A tyrosine sits among the strands of a DUF2634 domain-containing protein from Bacteroidales, on a surface that mixes nonpolar, polar and acidic side chains. That surface is the target for an 87-residue helical minibinder.

Target sequence: MEKENFIRALEQICSEVDIEITTLDKLDNEIVQGNIQFRNENILVKFDTEEETPLMADFNILVQQLKKIRSYYKENNYEILAHDISRQVVSDIYQQSDMTEQELKMECDTFQKNMTLKSIEIFPNGFMLIYDIKFNKKLLYVQLNTTYSIEEITIN

Starting binder: MMSEKEQLREKLERAKREVEESKELTEDQKRALLKLLDRAIEELERENLDDEETDYLRRRVKRMVRQVVGGDEKVKDIYEKLMEILR

Computed backbone of the complex, before any changes:
Amino acid sequence: MEKENFIRALEQICSEVDIEITTLDKLDNEIVQGNIQFRNENILVKFDTEEETPLMADFNILVQQLKKIRSYYKENNYEILAHDISRQVVSDIYQQSDMTEQELKMECDTFQKNMTLKSIEIFPNGFMLIYDIKFNKKLLYVQLNTTYSIEEITIN
Amino acid sequence: MMSEKEQLREKLERAKREVEESKELTEDQKRALLKLLDRAIEELERENLDDEETDYLRRRVKRMVRQVVGGDEKVKDIYEKLMEILR
């Protein structure tokens, strides 16, 4: 399928589920990226079919996943997830052995306030949330399953 | 003939050797990738994963490899090798 026709078809699929996606670009056969408005912020979205020769139907599955995670986050669930991520990071990745409960709480609150969602990568059976951490130059990578449970967190 | 689980174990061990031997990866990239691969091997050995669960683990590993080294042109060769091993 020619790139221009593919992009137009994918934009139409997104539009059919009330997702306005802009700046679509095909990075390779299995990965397409674009921008959406998510909680009044412009974020990067990557659709990764994980298939070597994907069909448009494979991308349609990913668009449905994006619709679902966006719907999930319209309520307080975004803030709850951000809080859970912060607790895991402070406890498991940054924590030294001597942190008190009160110090832990303060570090979690501070960390949460300094997280900014930059992009979402969408897979057939999960998501990757990518945050910018304001006080350093590292990115926070959070893998979610399709029920939005955290499966892995990495800072790189 | 190897099972899905045994095939993935072999792929993870091959990927680990390639990471250890790489001269292209930074020390931080090596550490992140080895930690990821070691945890995946441990999960594979300690869980009784069926074929679907094994495939899911492989996909999770691929996703993390891509985010650690994907898009870094300085390490494109090792990235492509790792993705081929994990195919």

The structures and binding effects described here come from a prediction model, so they are plausible estimates rather than measurements. Each mutant changes one binder residue in the best design so far and is compared with that design.

## Mutant 1: Gln67Ala

Gln67 lies in helix 3. The starting binder cannot be placed reliably on the target, so this residue has no contacts to assign. The mutant ranks far better and is carried forward. Ala67 rests against target Tyr141, which suggests that a small methyl group lets the helix settle where a longer, polar glutamine does not fit.

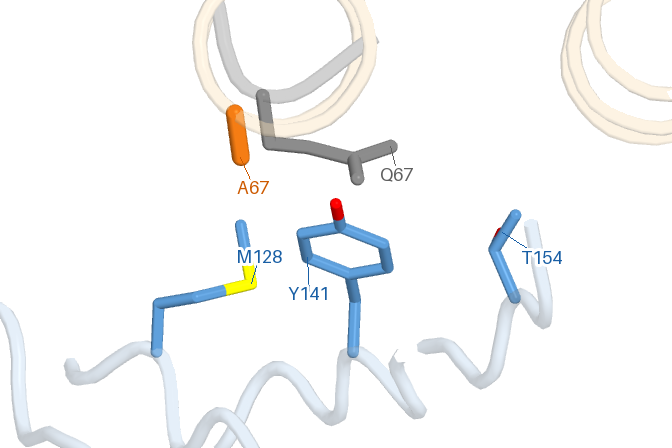
Gln67Ala, with the old side chain in gray, the new one in orange, and target Met128, Tyr141 and Thr154 in blue. Dashes in these pictures mark polar contacts in a single prediction; the text follows the consensus of the predictions, so the two can differ.

## Mutant 2: Gly71Lys

Gly71, in a loop, makes no lasting contact with the target. Lysine here is predicted to be neutral and is not kept. It comes close to the like charge of target Lys46, but two flexible side chains can probably avoid each other at little cost.

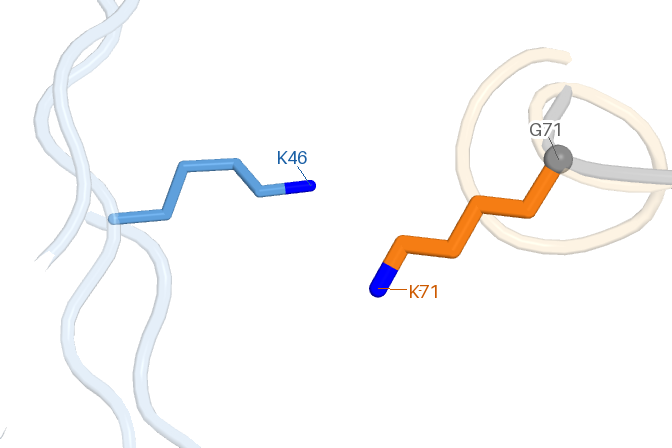
Gly71Lys beside target Lys46.

## Mutant 3: Arg87Lys

Arg87, the binder's last residue, only grazes target Glu52. Computed binding hardly moves, and arginine stays. Lys87 finds no consistent partner, but there was apparently little to lose.

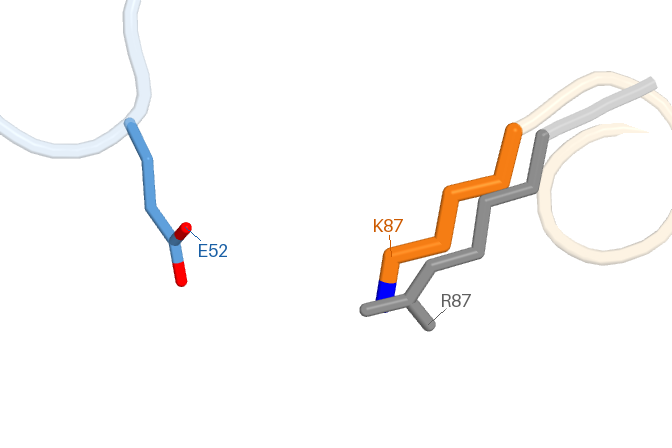
Arg87Lys with target Glu52.

## Mutant 4: Arg39Tyr

From helix 2, Arg39 forms a salt bridge with target Glu152 and a hydrogen bond to the backbone of target Ile153. The mutant underperforms in silico and is dropped. Tyr39 merely brushes Glu152, and binder Leu36 loses its packing against that glutamate, although binder Tyr56 gains contact with target Glu151. The cost could come from the lost polar bonds or from accommodating a stiff, bulky ring.

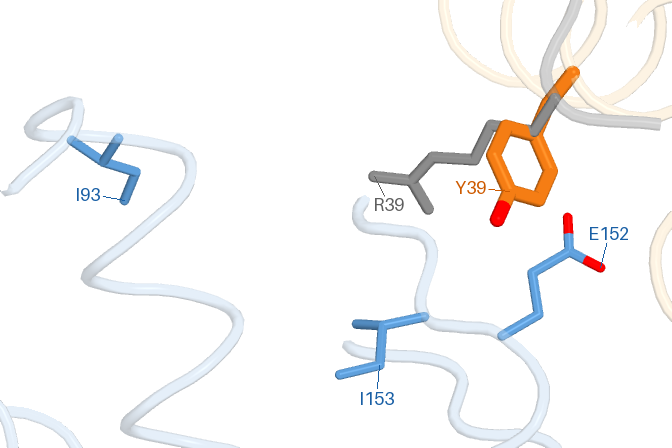
Arg39Tyr with target Ile93, Glu152 and Ile153.

## Mutant 5: Met64Val

Met64, in helix 3, reaches across target Met128, Tyr141, Gln143, Glu152 and Thr154. With valine the modelled interface improves, and this becomes the best design so far.

Val64 touches only Thr154, but its neighbours gain contacts: binder Tyr56, Arg63 and Ala67 now meet target Glu151, Gln143 and Met128, respectively. The shorter side chain probably lets the whole helix sit more snugly. A residue that touches many partners can still be holding two surfaces apart.

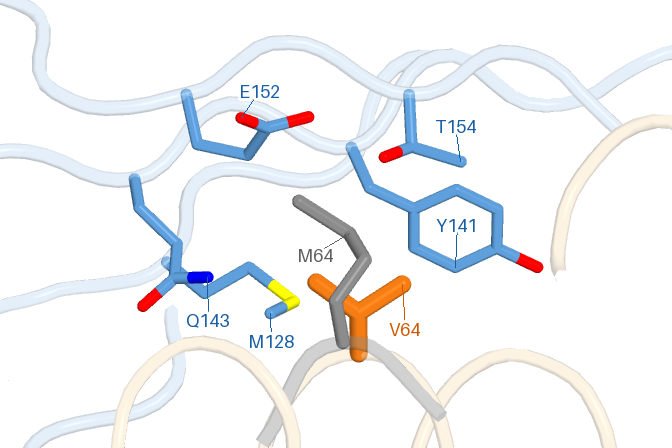
Met64Val among target Met128, Tyr141, Gln143, Glu152 and Thr154.

## Mutant 6: Arg60Gln

Arg60 in helix 3 lies against target Gln143 and Glu151. Its backbone hydrogen-bonds to Gln143, and it also bonds to the backbone of Glu151. The mutant ranks about level and is set aside. Gln60 keeps the Gln143 contacts and hydrogen-bonds to Glu151, as binder Tyr56 now does too, so one polar arrangement seems to substitute for another.

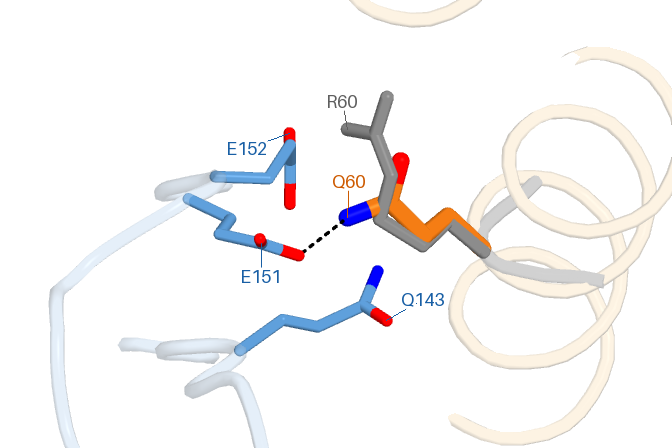
Arg60Gln with target Gln143, Glu151 and Glu152.

## Mutant 7: Arg60Lys

The same arginine, with its contacts to target Gln143 and Glu151, now becomes lysine. This is predicted to be neutral, so Arg60 remains. Lys60 preserves the Gln143 contacts and forms a salt bridge with Glu151. Since arginine, glutamine and lysine fare alike, a long polar side chain appears sufficient, with or without a positive charge.

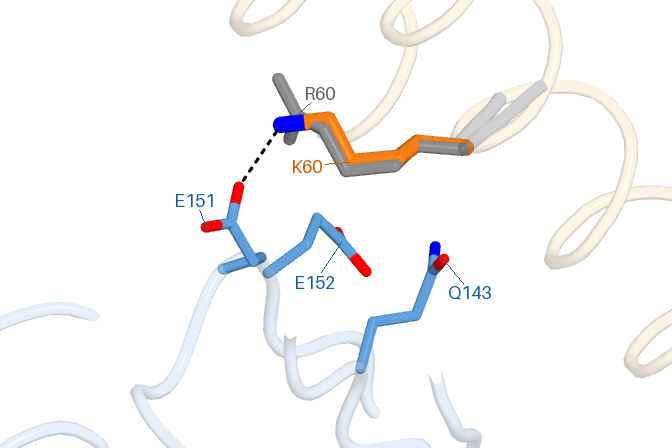
Arg60Lys with target Gln143, Glu151 and Glu152.

## Mutant 8: Val68Ile

Val68, late in helix 3, nestles against target Tyr141 and Asn156. The modelled interface holds steady, and valine is retained. Ile68 touches the same residues, suggesting that there is room for an extra carbon but nothing new for it to reach.

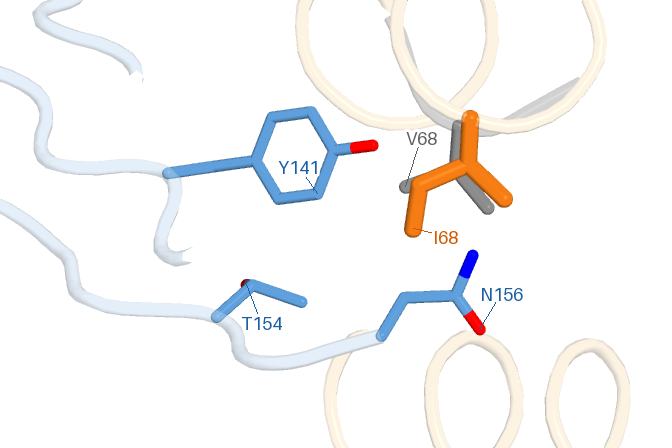
Val68Ile with target Tyr141, Thr154 and Asn156.

## Mutant 9: Asp77Gly

Asp77 sits in helix 4 without a regular partner on the target. The mutant performs on a par in silico and is not adopted. Gly77 makes no steady contact either. Glycine generally destabilizes helices, but no penalty is evident in this comparison.

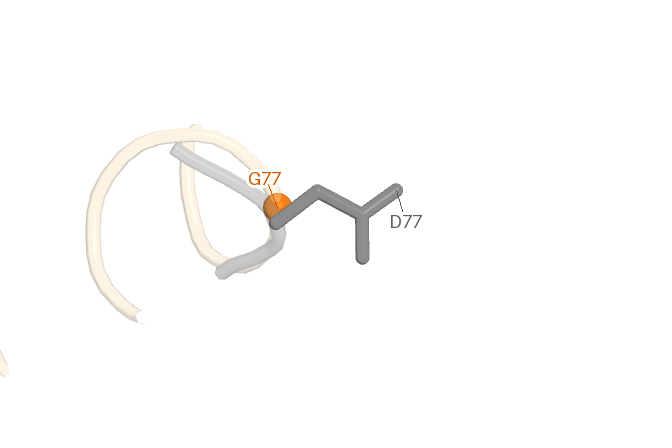
Asp77Gly, with no target residue near enough to show.

## Mutant 10: Glu43Lys

Glu43, in helix 2, has no persistent target contact. Reversing its charge leaves computed binding about where it was, and glutamate stays. Lys43 also goes unpartnered, while binder Arg63 loses its packing against target Gln143 without evident cost. Adding positive charge near an acidic target seems to achieve little when it meets no carboxylate.

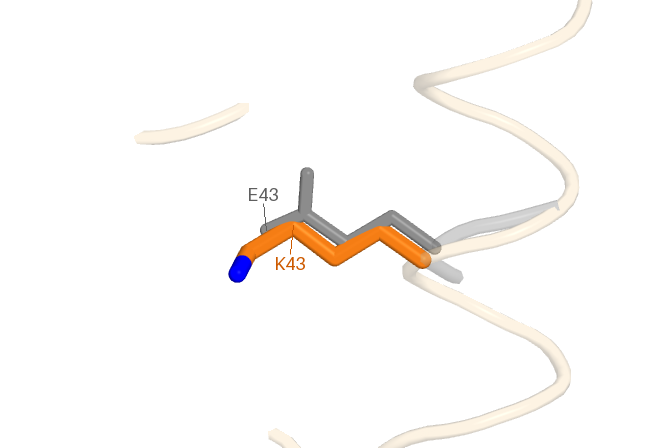
Glu43Lys, with no target residue within drawing distance.

## Mutant 11: Val64Glu

Val64 leans on target Thr154 from the middle of the binder's contact surface. Computed binding goes down sharply, and the mutation is rejected. Glu64 presses against target Glu152, bringing two negative charges together. Helix 2 suffers as well: binder Ala32 and Leu36 lose contact with target Asn156 and Glu152, respectively, and binder Arg39 loses its bond to the target's Ile153 backbone.

Repulsion and the cost of burying a carboxylate probably unseat the helices. Taken with the methionine result, this points to a preference for a compact, nonpolar side chain.

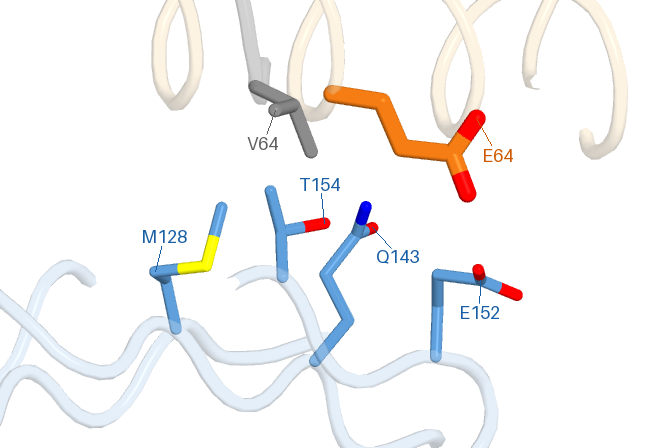
Val64Glu among target Met128, Gln143, Glu152 and Thr154.

## Mutant 12: Arg39Asn

Arg39, still bonded to target Glu152 and the Ile153 backbone, is exchanged for a short amide. The mutant ranks much the same, and arginine is kept. Asn39 has no stable target contact, so those polar bonds appear dispensable. Bulk thus becomes the likelier explanation for the tyrosine result, although that comparison was made before Met64Val.

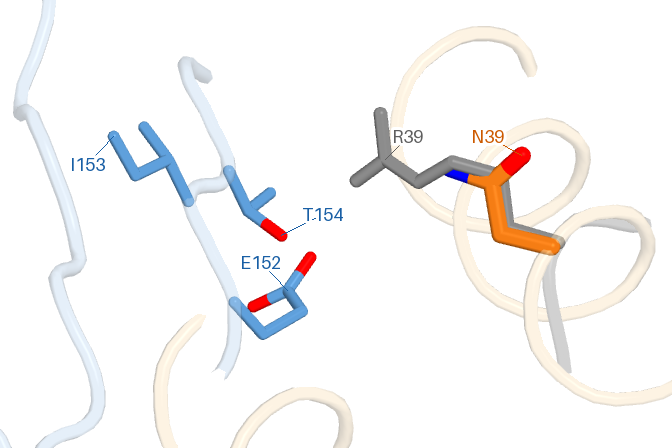
Arg39Asn with target Glu152, Ile153 and Thr154.

## Mutant 13: Arg63Ser

Arg63 in helix 3 forms a salt bridge with target Glu50, hydrogen-bonds to target Asn125, and lies along target Phe123 and Gln143. Serine is predicted to be strongly deleterious and is discarded. The binder no longer has a reliable placement, so no new contacts can be described. Arginine probably acts as an anchor by combining charge, hydrogen bonding and a long packing surface, which serine cannot match.

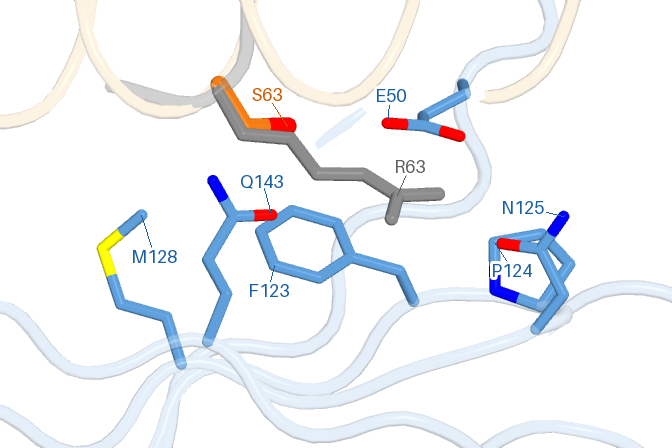
Arg63Ser laid onto the earlier design's pose, with target Glu50, Phe123, Asn125 and Gln143 among the residues shown.

## Mutant 14: Arg46Asn

Arg46 belongs to helix 2 and does not consistently touch the target. The modelled interface neither improves nor deteriorates appreciably, so the mutation is left behind. Asn46 is equally unengaged, which likely explains the indifference.

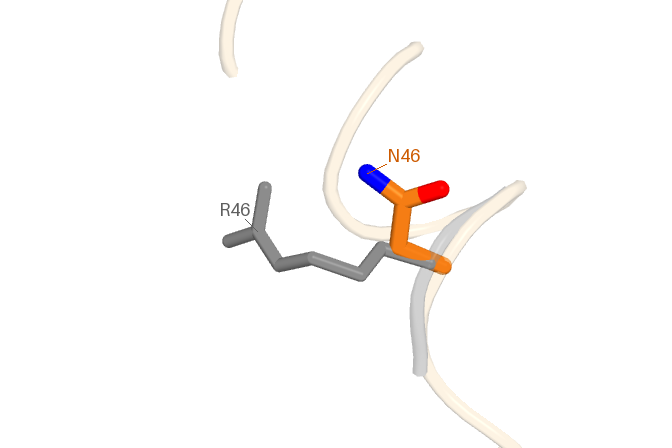
Arg46Asn, with no target residue close enough to appear.

## Mutant 15: Arg87Lys

This mutation returns in the design carrying Val64, where Arg87 forms a salt bridge with target Glu52. It is again predicted to be neutral and is not kept. Lys87 only skims Glu52. A salt bridge at the end of a chain is probably too mobile and exposed to contribute much.

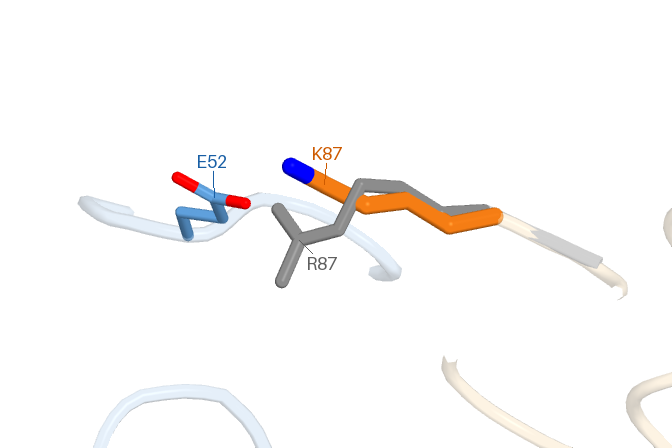
Arg87Lys in the Val64 design, with target Glu52.

## The resulting design

The best design overall is mutant 5, Met64Val/Gln67Ala relative to the start. It ranks far better than the starting binder and has a confidently predicted interface.

Final binder: MMSEKEQLREKLERAKREVEESKELTEDQKRALLKLLDRAIEELERENLDDEETDYLRRRVKRVVRAVVGGDEKVKDIYEKLMEILR

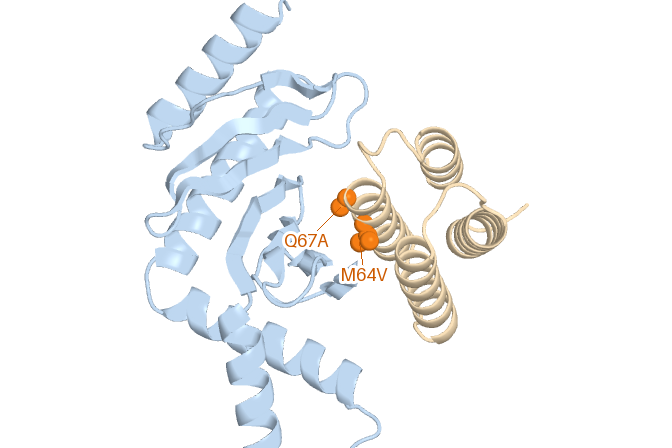
The final complex, with the target in pale blue, the binder in pale orange, and the Met64Val/Gln67Ala side chains as orange spheres.

## What this target wants

The predictions favor a helix lying close against the target's strands, with compact nonpolar residues at its centre. On binder helix 3, that means alanine at 67 against target Met128 and Tyr141, valine at 64 against target Thr154, and valine or isoleucine at 68 against target Tyr141 and Asn156. Beside these, they favor arginine at 63, reaching target Glu50, Phe123, Asn125 and Gln143.

Other binder arginines meet the acidic surroundings. Arg59 pairs with target Glu50, and Arg66 with target Glu30 and Asp48, but neither is mutated, so their importance is untested. The same holds for the contacts of binder Gln29, Ala32, Leu36 and Tyr56. Binder position 60 accepts arginine, lysine or glutamine, position 39 accepts arginine or asparagine, and the mutations tried at 43, 46, 71, 77 and 87 matter little.

For predicted binding, the things to avoid are longer side chains at 64 and 67, a negative charge at 64 beside target Glu152, a bulky ring at 39, and shortening Arg63 to a residue as small as serine.